Interviewer: The starting design is a nanobody against transcription elongation factor GreA from a Spirochaetota bacterium.

The target sequence is MSGVMILADGLKRLKALVNLLRANRKTDKAAALASRVSFLEAQERSGSKLPRVWPNSYVTVKNLDSGETYGYKLVFPNEADGGKGNISLLTPLGMALIGRERGESFVYNSPGGLVRMVLLDLSNED

The nanobody sequence is QVQLQESGGGLVQPGGSLTLSCAASGYIGPNFAIGWFRQAPGKENEGVAAIILGTRFTTYADSVKGRFTISRDNAKDTVYLRMNSLKPEDTAIYYCASGPRWSSRWDKGRYWGQGTQVTVSS

Modelled complex:
Amino acid sequence: MSGVMILADGLKRLKALVNLLRANRKTDKAAALASRVSFLEAQERSGSKLPRVWPNSYVTVKNLDSGETYGYKLVFPNEADGGKGNISLLTPLGMALIGRERGESFVYNSPGGLVRMVLLDLSNED
Amino acid sequence: QVQLQESGGGLVQPGGSLTLSCAASGYIGPNFAIGWFRQAPGKENEGVAAIILGTRFTTYADSVKGRFTISRDNAKDTVYLRMNSLKPEDTAIYYCASGPRWSSRWDKGRYWGQGTQVTVSS
């Protein structure tokens, strides 16, 4: 109903997106997304209640090299809108964010090179 | 178009308190920060505090941490800066600003208010 139903729906939609990517021969993106989905699935099976980044999460991240702090909403590709800060979960940053917990540092590959980030906060509630 | 209007500035004695308000009109998305910046005579603009709307994450400059508190009243689209234990060094024009990025080194605001003077003097 509340968080449990939202998470179950989120996994179903993520798996559907993996299948769509495979059907369109986007095999590298499909594999990367499937890996993050498997991680989320394992966390759900373990009974973890730790808040993690999901589709529709609001995130606050900090670029550790520039010191700049950003707000984003992680969304499915058809909902992306860079002007509103709605980033697709299929972008390098979006893919790297899926499943992260508050305070976690991570690195992702951008077109300009490796970017070092920390997830300062997240919100899964509207 | 977004408009920001500051209020609450004034003269206060050292050790005193003041609360600044920033009223926002127009749409500001959850990816944006709303924050406070200050400029003292002869000094560079300094980021003071900000809140990231989507997560409600708050951040502060080291010089004000523990003394200042930023908060938001979503019902009134108003952001507050509660300033306690004020020092003469806090004397500045305080600006409300909002933008898609926040940096302690500052100037990434897209929307800016007119500023409100805070003077801390005996």

How does it sit?

Designer: It lies across the target's strands. Numbering runs sequentially along each chain, with no antibody scheme. In CDR1, P30 rests on target Y58, and N31 on target G71, Y72 and G85. In CDR2, I52, T55 and F57 gather around target T60. In CDR3, R101 forms a salt bridge with target E68, and W102 makes a backbone hydrogen bond with target T69. These structures, like every gain or loss in binding, come from computation, not measurement.

Interviewer: Take that as the parent. What does T55->S/F57->Y do?

Designer: It is predicted to weaken binding greatly. The parent's T55 hydrogen-bonds to target T60 and touches Y58, V59, D121 and L122, while its F57 meets target T60, L120 and D121. Serine drops a methyl group and tyrosine adds a hydroxyl, so nonpolar packing may suffer, but the mutant has no reliable pose to check.

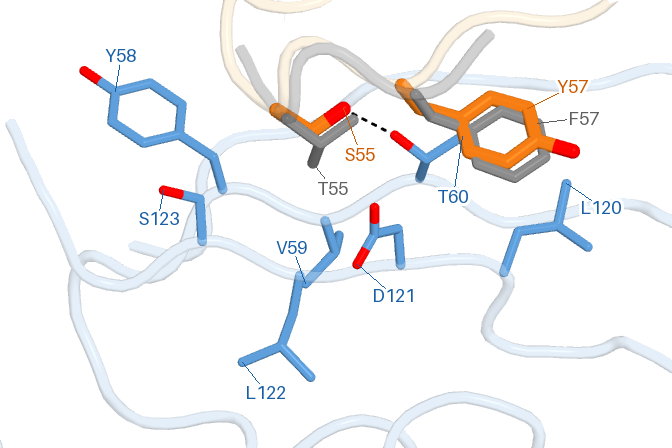
T55->S/F57->Y beside target Y58, T60 and D121, with old side chains gray, new ones orange and target residues blue. Throughout, dashed lines are the polar contacts of just the one model drawn; a bond that most other predictions lack is treated as absent in the text.

Interviewer: And N31->E/R101->Q?

Designer: Predicted binding is weaker. The mutant's placement is uncertain, but glutamine lacks the charge that pairs R101 with target E68, and glutamate brings a negative charge to where N31 lies against target G71, Y72 and G85. Either could be costly.

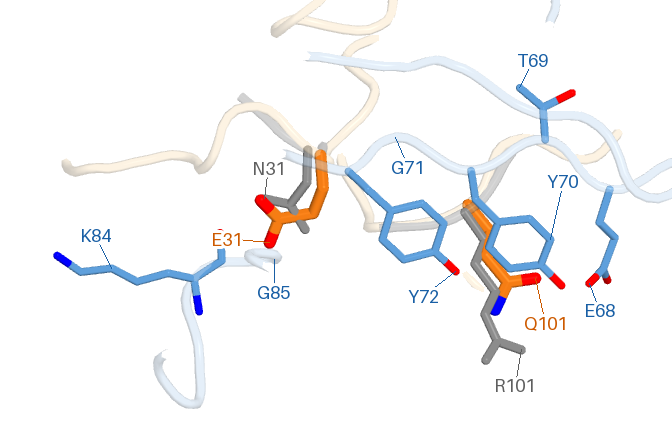
N31->E/R101->Q near target E68, G71, Y72 and G85.

Interviewer: What about I52->L/W102->F?

Designer: That pair is predicted to impair binding. Leucine branches differently from I52, which fits against target T60 and T69. Phenylalanine could in principle keep W102's backbone bond to target T69, but without a dependable pose the cause stays open.

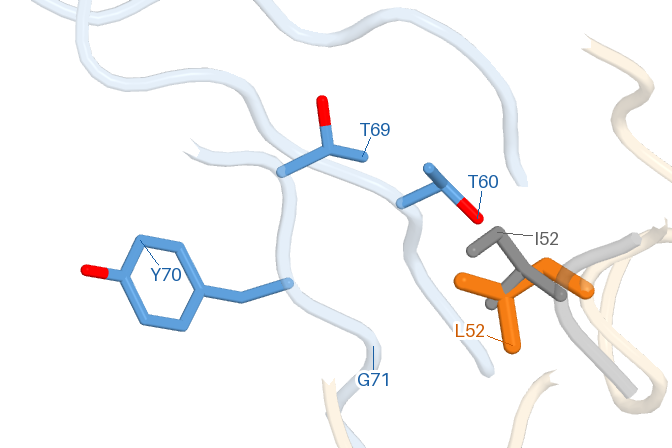
I52->L beside target T60 and T69.

Interviewer: How does I52->W/F57->A fare?

Designer: It is predicted to improve binding, and becomes the parent. W52 keeps the contacts with target T60 and T69, while A57 retains target T60 but gives up L120 and D121. Binder N31 and P100 gain hydrogen bonds to the backbone of target G71, and binder W106 reaches target E68, though R101 loses its salt bridge. Shrinking one side chain may make room for enlarging the other, but their contributions cannot be separated.

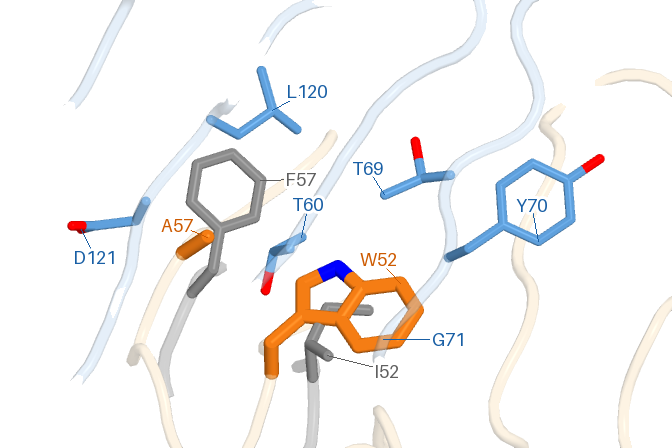
I52->W/F57->A with target T60, T69, L120 and D121.

Interviewer: On that parent, what comes of P30->A/P100->I?

Designer: Predicted binding is much weaker. A30 still touches target Y58, and I100 keeps the backbone bond to target G71. However, the nanobody shifts, losing its N31 bond to target G71 and its W106 contact with target E68. Proline restricts the backbone, so removing two may loosen the loops.

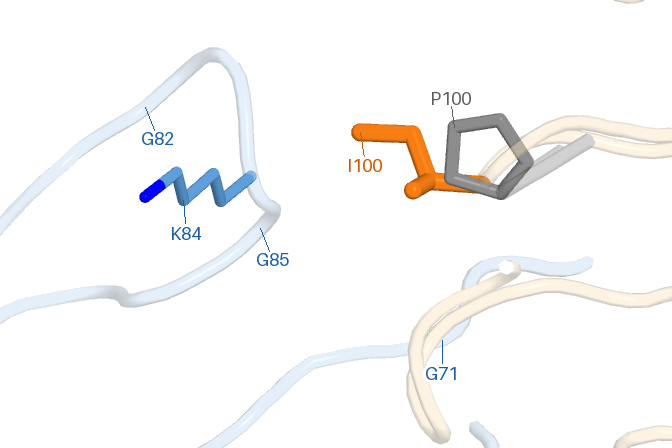
P100->I near target G71, K84 and G85.

Interviewer: And W52->L/W106->Q?

Designer: This is predicted to destabilize the complex severely. In the parent, W52 covers target T60 and T69, and W106 leans on target E68. Removing two broad rings plausibly costs contact surface, although the mutant cannot be placed with confidence.

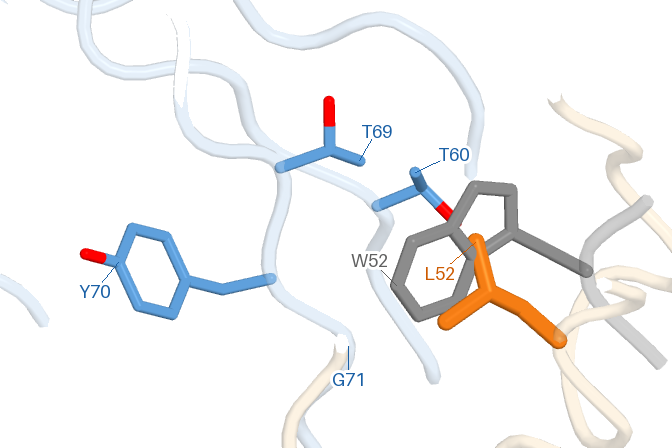
W52->L beside target T60, T69 and Y70.

Interviewer: What happens with W52->L/T55->V?

Designer: Predicted binding is far weaker, and no clear pose emerges. Valine has nearly threonine's shape but lacks the hydroxyl for a side-chain bond to target T60. The ring against target T60 and T69 also goes, so valine alone cannot be blamed.

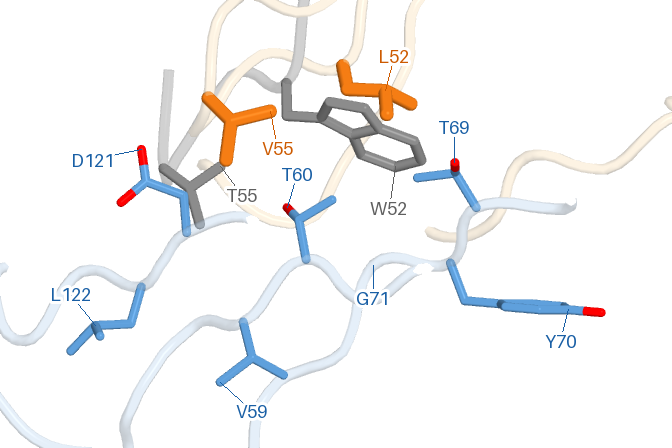
W52->L/T55->V with target V59, T60, T69 and D121.

Interviewer: What about W52->F/P100->Q?

Designer: It is predicted to strengthen binding, so both swaps carry forward. F52 touches target Y70 and G71 as well as T60 and T69. Q100 keeps the backbone bond to target G71 and adds another through its side chain. Binder N31 trades its bond to target G71 for bonds to N86 and the backbones of K73 and G85, while binder W106 leaves target E68. The ring's fit and the richer polar network may both help.

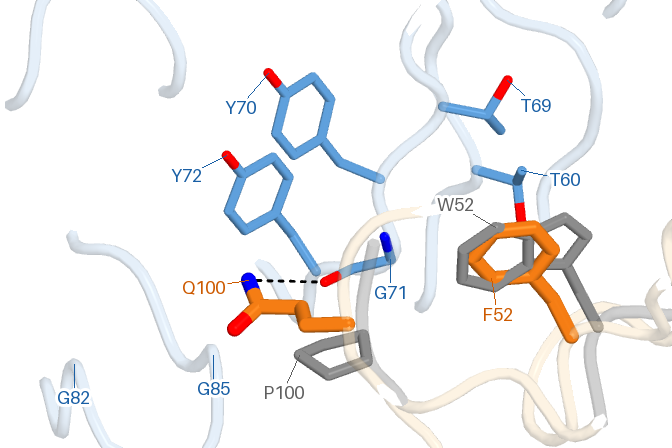
W52->F/P100->Q beside target T60, T69, Y70 and G71.

Interviewer: How does N31->M/R56->L compare?

Designer: It is predicted to weaken binding. M31 occupies much the same patch, but loses asparagine's hydrogen bonds to target N86 and the backbones of K73, K84 and G85. Binder position 56 has no lasting target contact before or after, which makes those lost bonds the likelier cause.

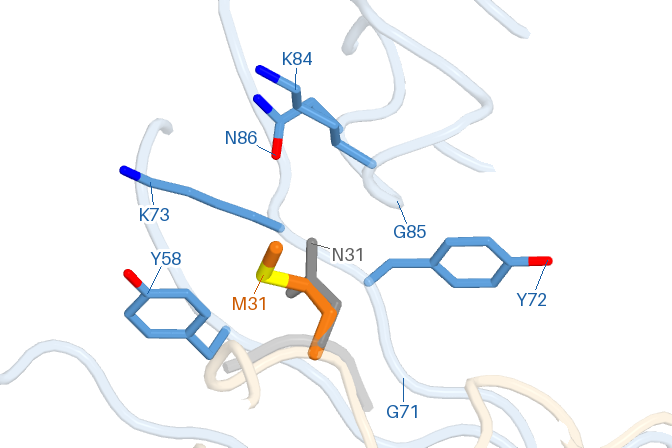
N31->M among target K73, K84, G85 and N86.

Interviewer: And F52->N/Q100->I?

Designer: The swaps are predicted to impair binding heavily. There is no trustworthy pose, but asparagine offers little of the flat surface that F52 lays on target T60 and T69 through G71. Nor can isoleucine's side chain hydrogen-bond to target G71.

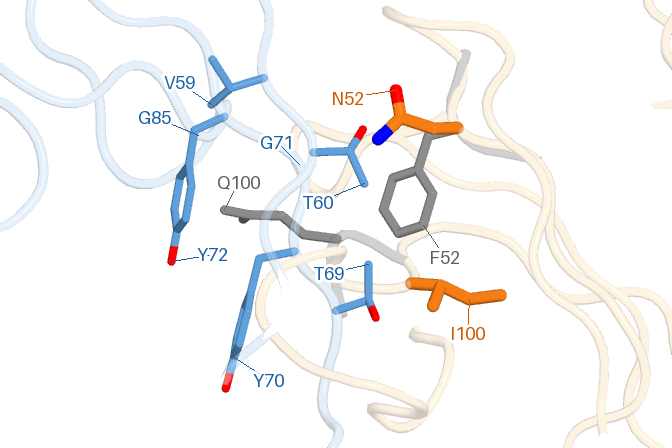
F52->N/Q100->I laid onto the parent's pose, near target T60, T69 and G71.

Interviewer: What does F52->W/Q100->R do?

Designer: Predicted binding is about the same, so the parent stays. W52 touches the same target residues as F52. R100 keeps the backbone bond to target G71, loses the side-chain bond, and instead rests against target K84 and G85. That exchange may roughly balance.

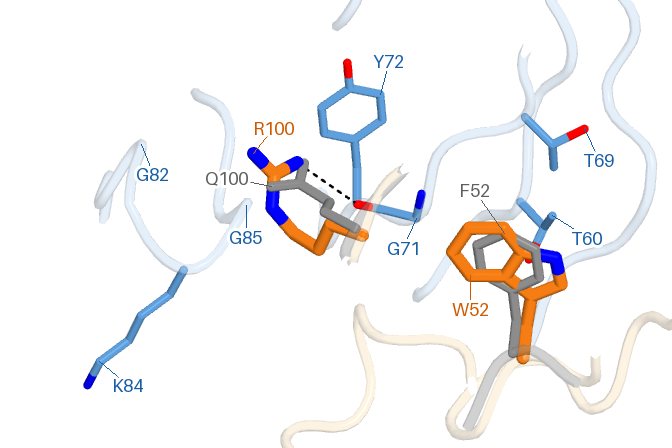
F52->W/Q100->R with target T60, G71, K84 and G85.

Interviewer: What about G54->Y/Q100->H?

Designer: That mutant is predicted to destabilize the complex markedly. G54 only grazes target Y58 and S123, whereas Y54 contacts target Y58 and D126. H100 keeps the backbone bond to target G71 and touches G85, but lacks glutamine's extra bond. Arginine lacks it too without such a penalty, so the contacts do not explain the size of this loss.

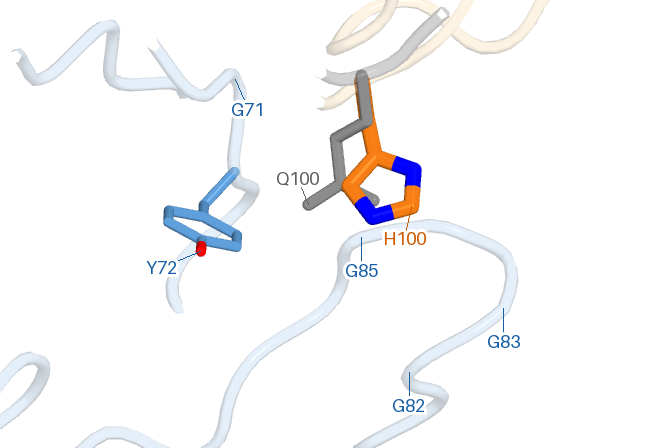
Q100->H near target G71, Y72 and G85.

Interviewer: And F52->M/R56->Y?

Designer: Predicted binding is much weaker, with the pose unresolved. The parent's R56 has no stable hold on the target, so suspicion falls on trading a rigid ring for a flexible chain over target T60 and T69. An effect of the new tyrosine remains possible.

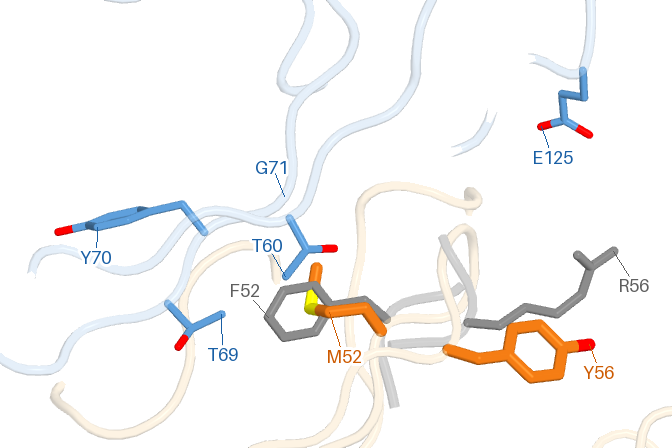
F52->M/R56->Y with target T60, T69 and E125.

Interviewer: How does G29->N/G54->A fare?

Designer: It is predicted to stabilize the complex, and this mutant becomes the parent. Where G29 has no consistent contact, N29 hydrogen-bonds to the backbone of target K84. A54 turns a glancing touch on target Y58 into packing. Both additions may help, and replacing glycines may also steady the loops.

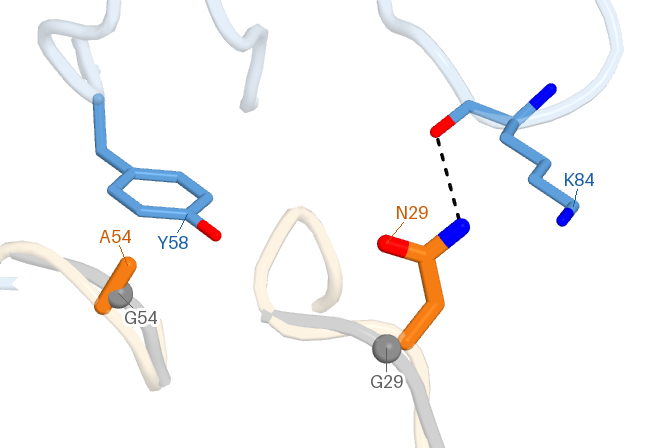
G29->N/G54->A beside target Y58 and K84.

Interviewer: What comes of T55->Y/W102->L?

Designer: It is predicted to weaken binding sharply. T55 is surrounded by target Y58, V59, T60, D121 and L122, where tyrosine is probably too bulky. Leucine might also disturb the loop that bonds to target T69, but no convincing pose supports either idea.

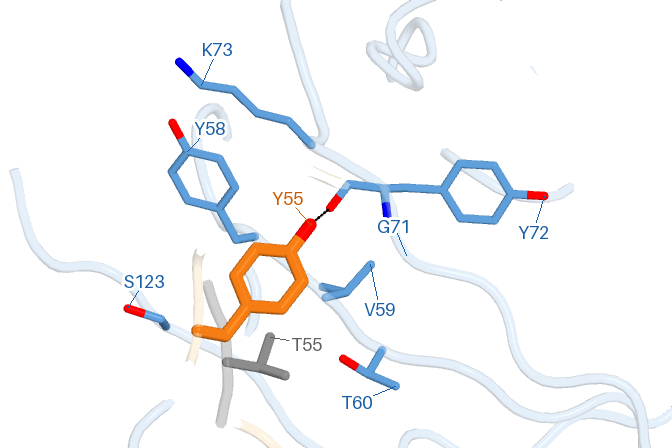
T55->Y near target Y58, V59 and T60.

Interviewer: And P30->F/F52->S?

Designer: Predicted binding is far weaker. The mutant's position is unclear, but phenylalanine may crowd target Y58, where the compact P30 sits. Serine is also likely too small to replace the ring across target T60 and T69 through G71.

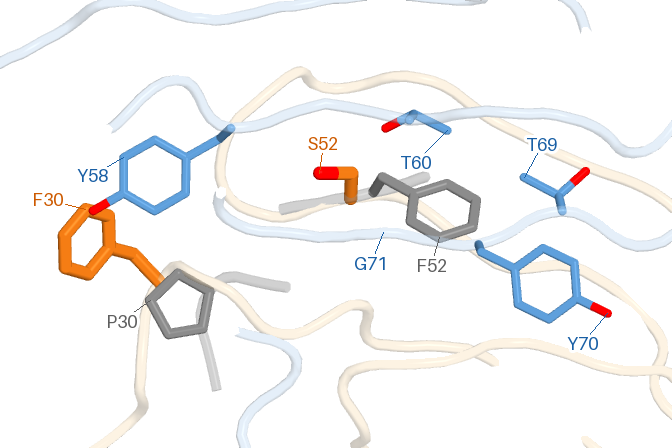
P30->F/F52->S with target Y58, T60 and T69.

Interviewer: What about F52->N/R101->S?

Designer: This pair is predicted to impair binding greatly. N52 gains a hydrogen bond to target T60 but loses T69, Y70 and G71. S101 still touches target Y70, but lacks the salt bridge to target E68 that R101 makes again in this parent. The new bond apparently cannot repay the lost packing and charge pairing.

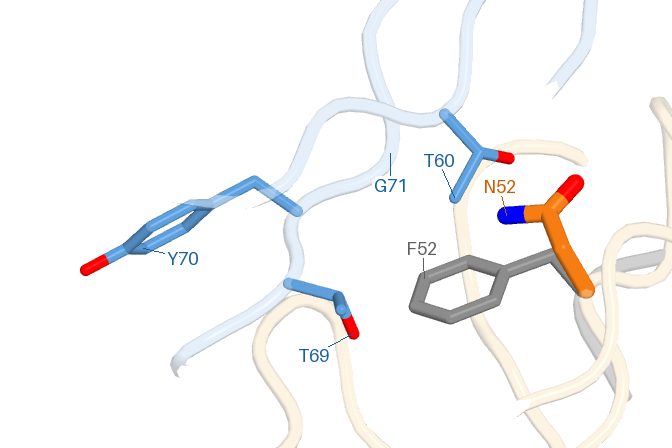
F52->N beside target T60, T69, Y70 and G71.

Interviewer: Which design comes out best overall?

Designer: The one carrying G29->N/I52->F/G54->A/F57->A/P100->Q relative to the start. Its predicted binding is far stronger than the starting design's, and its interface is modelled with confidence.

Its sequence is QVQLQESGGGLVQPGGSLTLSCAASGYINPNFAIGWFRQAPGKENEGVAAIFLATRATTYADSVKGRFTISRDNAKDTVYLRMNSLKPEDTAIYYCASGQRWSSRWDKGRYWGQGTQVTVSS

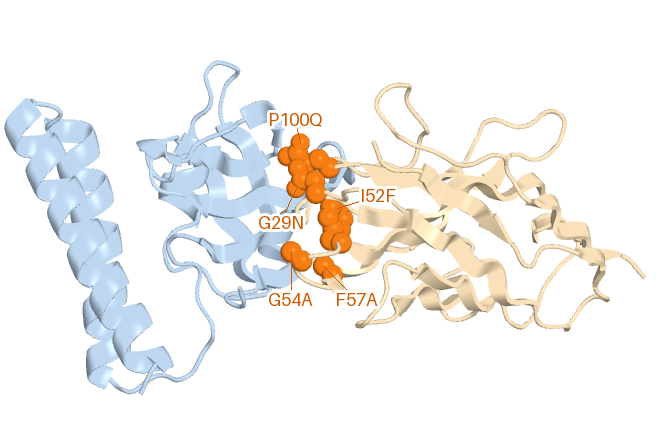
The whole final complex, with the target pale blue, the binder pale orange and side chains that differ from the start as orange spheres.

Interviewer: So what does this target want from a binder?

Designer: The predictions favor hydrogen bonds to its backbone, with close packing alongside. Binder positions 100 and 102 pair backbone to backbone with target G71 and T69. Glutamine at 100 adds a side-chain bond, though arginine is tolerated together with W52. Asparagines at binder positions 29 and 31 engage the region of target K73 and K84 through N86, and arginine at 101 complements target E68.

For packing, they favor an aromatic ring at binder position 52, threonine at 55 against target T60, and compact residues nearby: proline at 30 and alanines at 54 and 57. They disfavor aliphatic or small polar replacements for that ring, bulky rings at 30, 54 or 55, and losing the amide at 31 or the charge at 101. Because the swaps come in pairs, each preference at a single position remains an inference.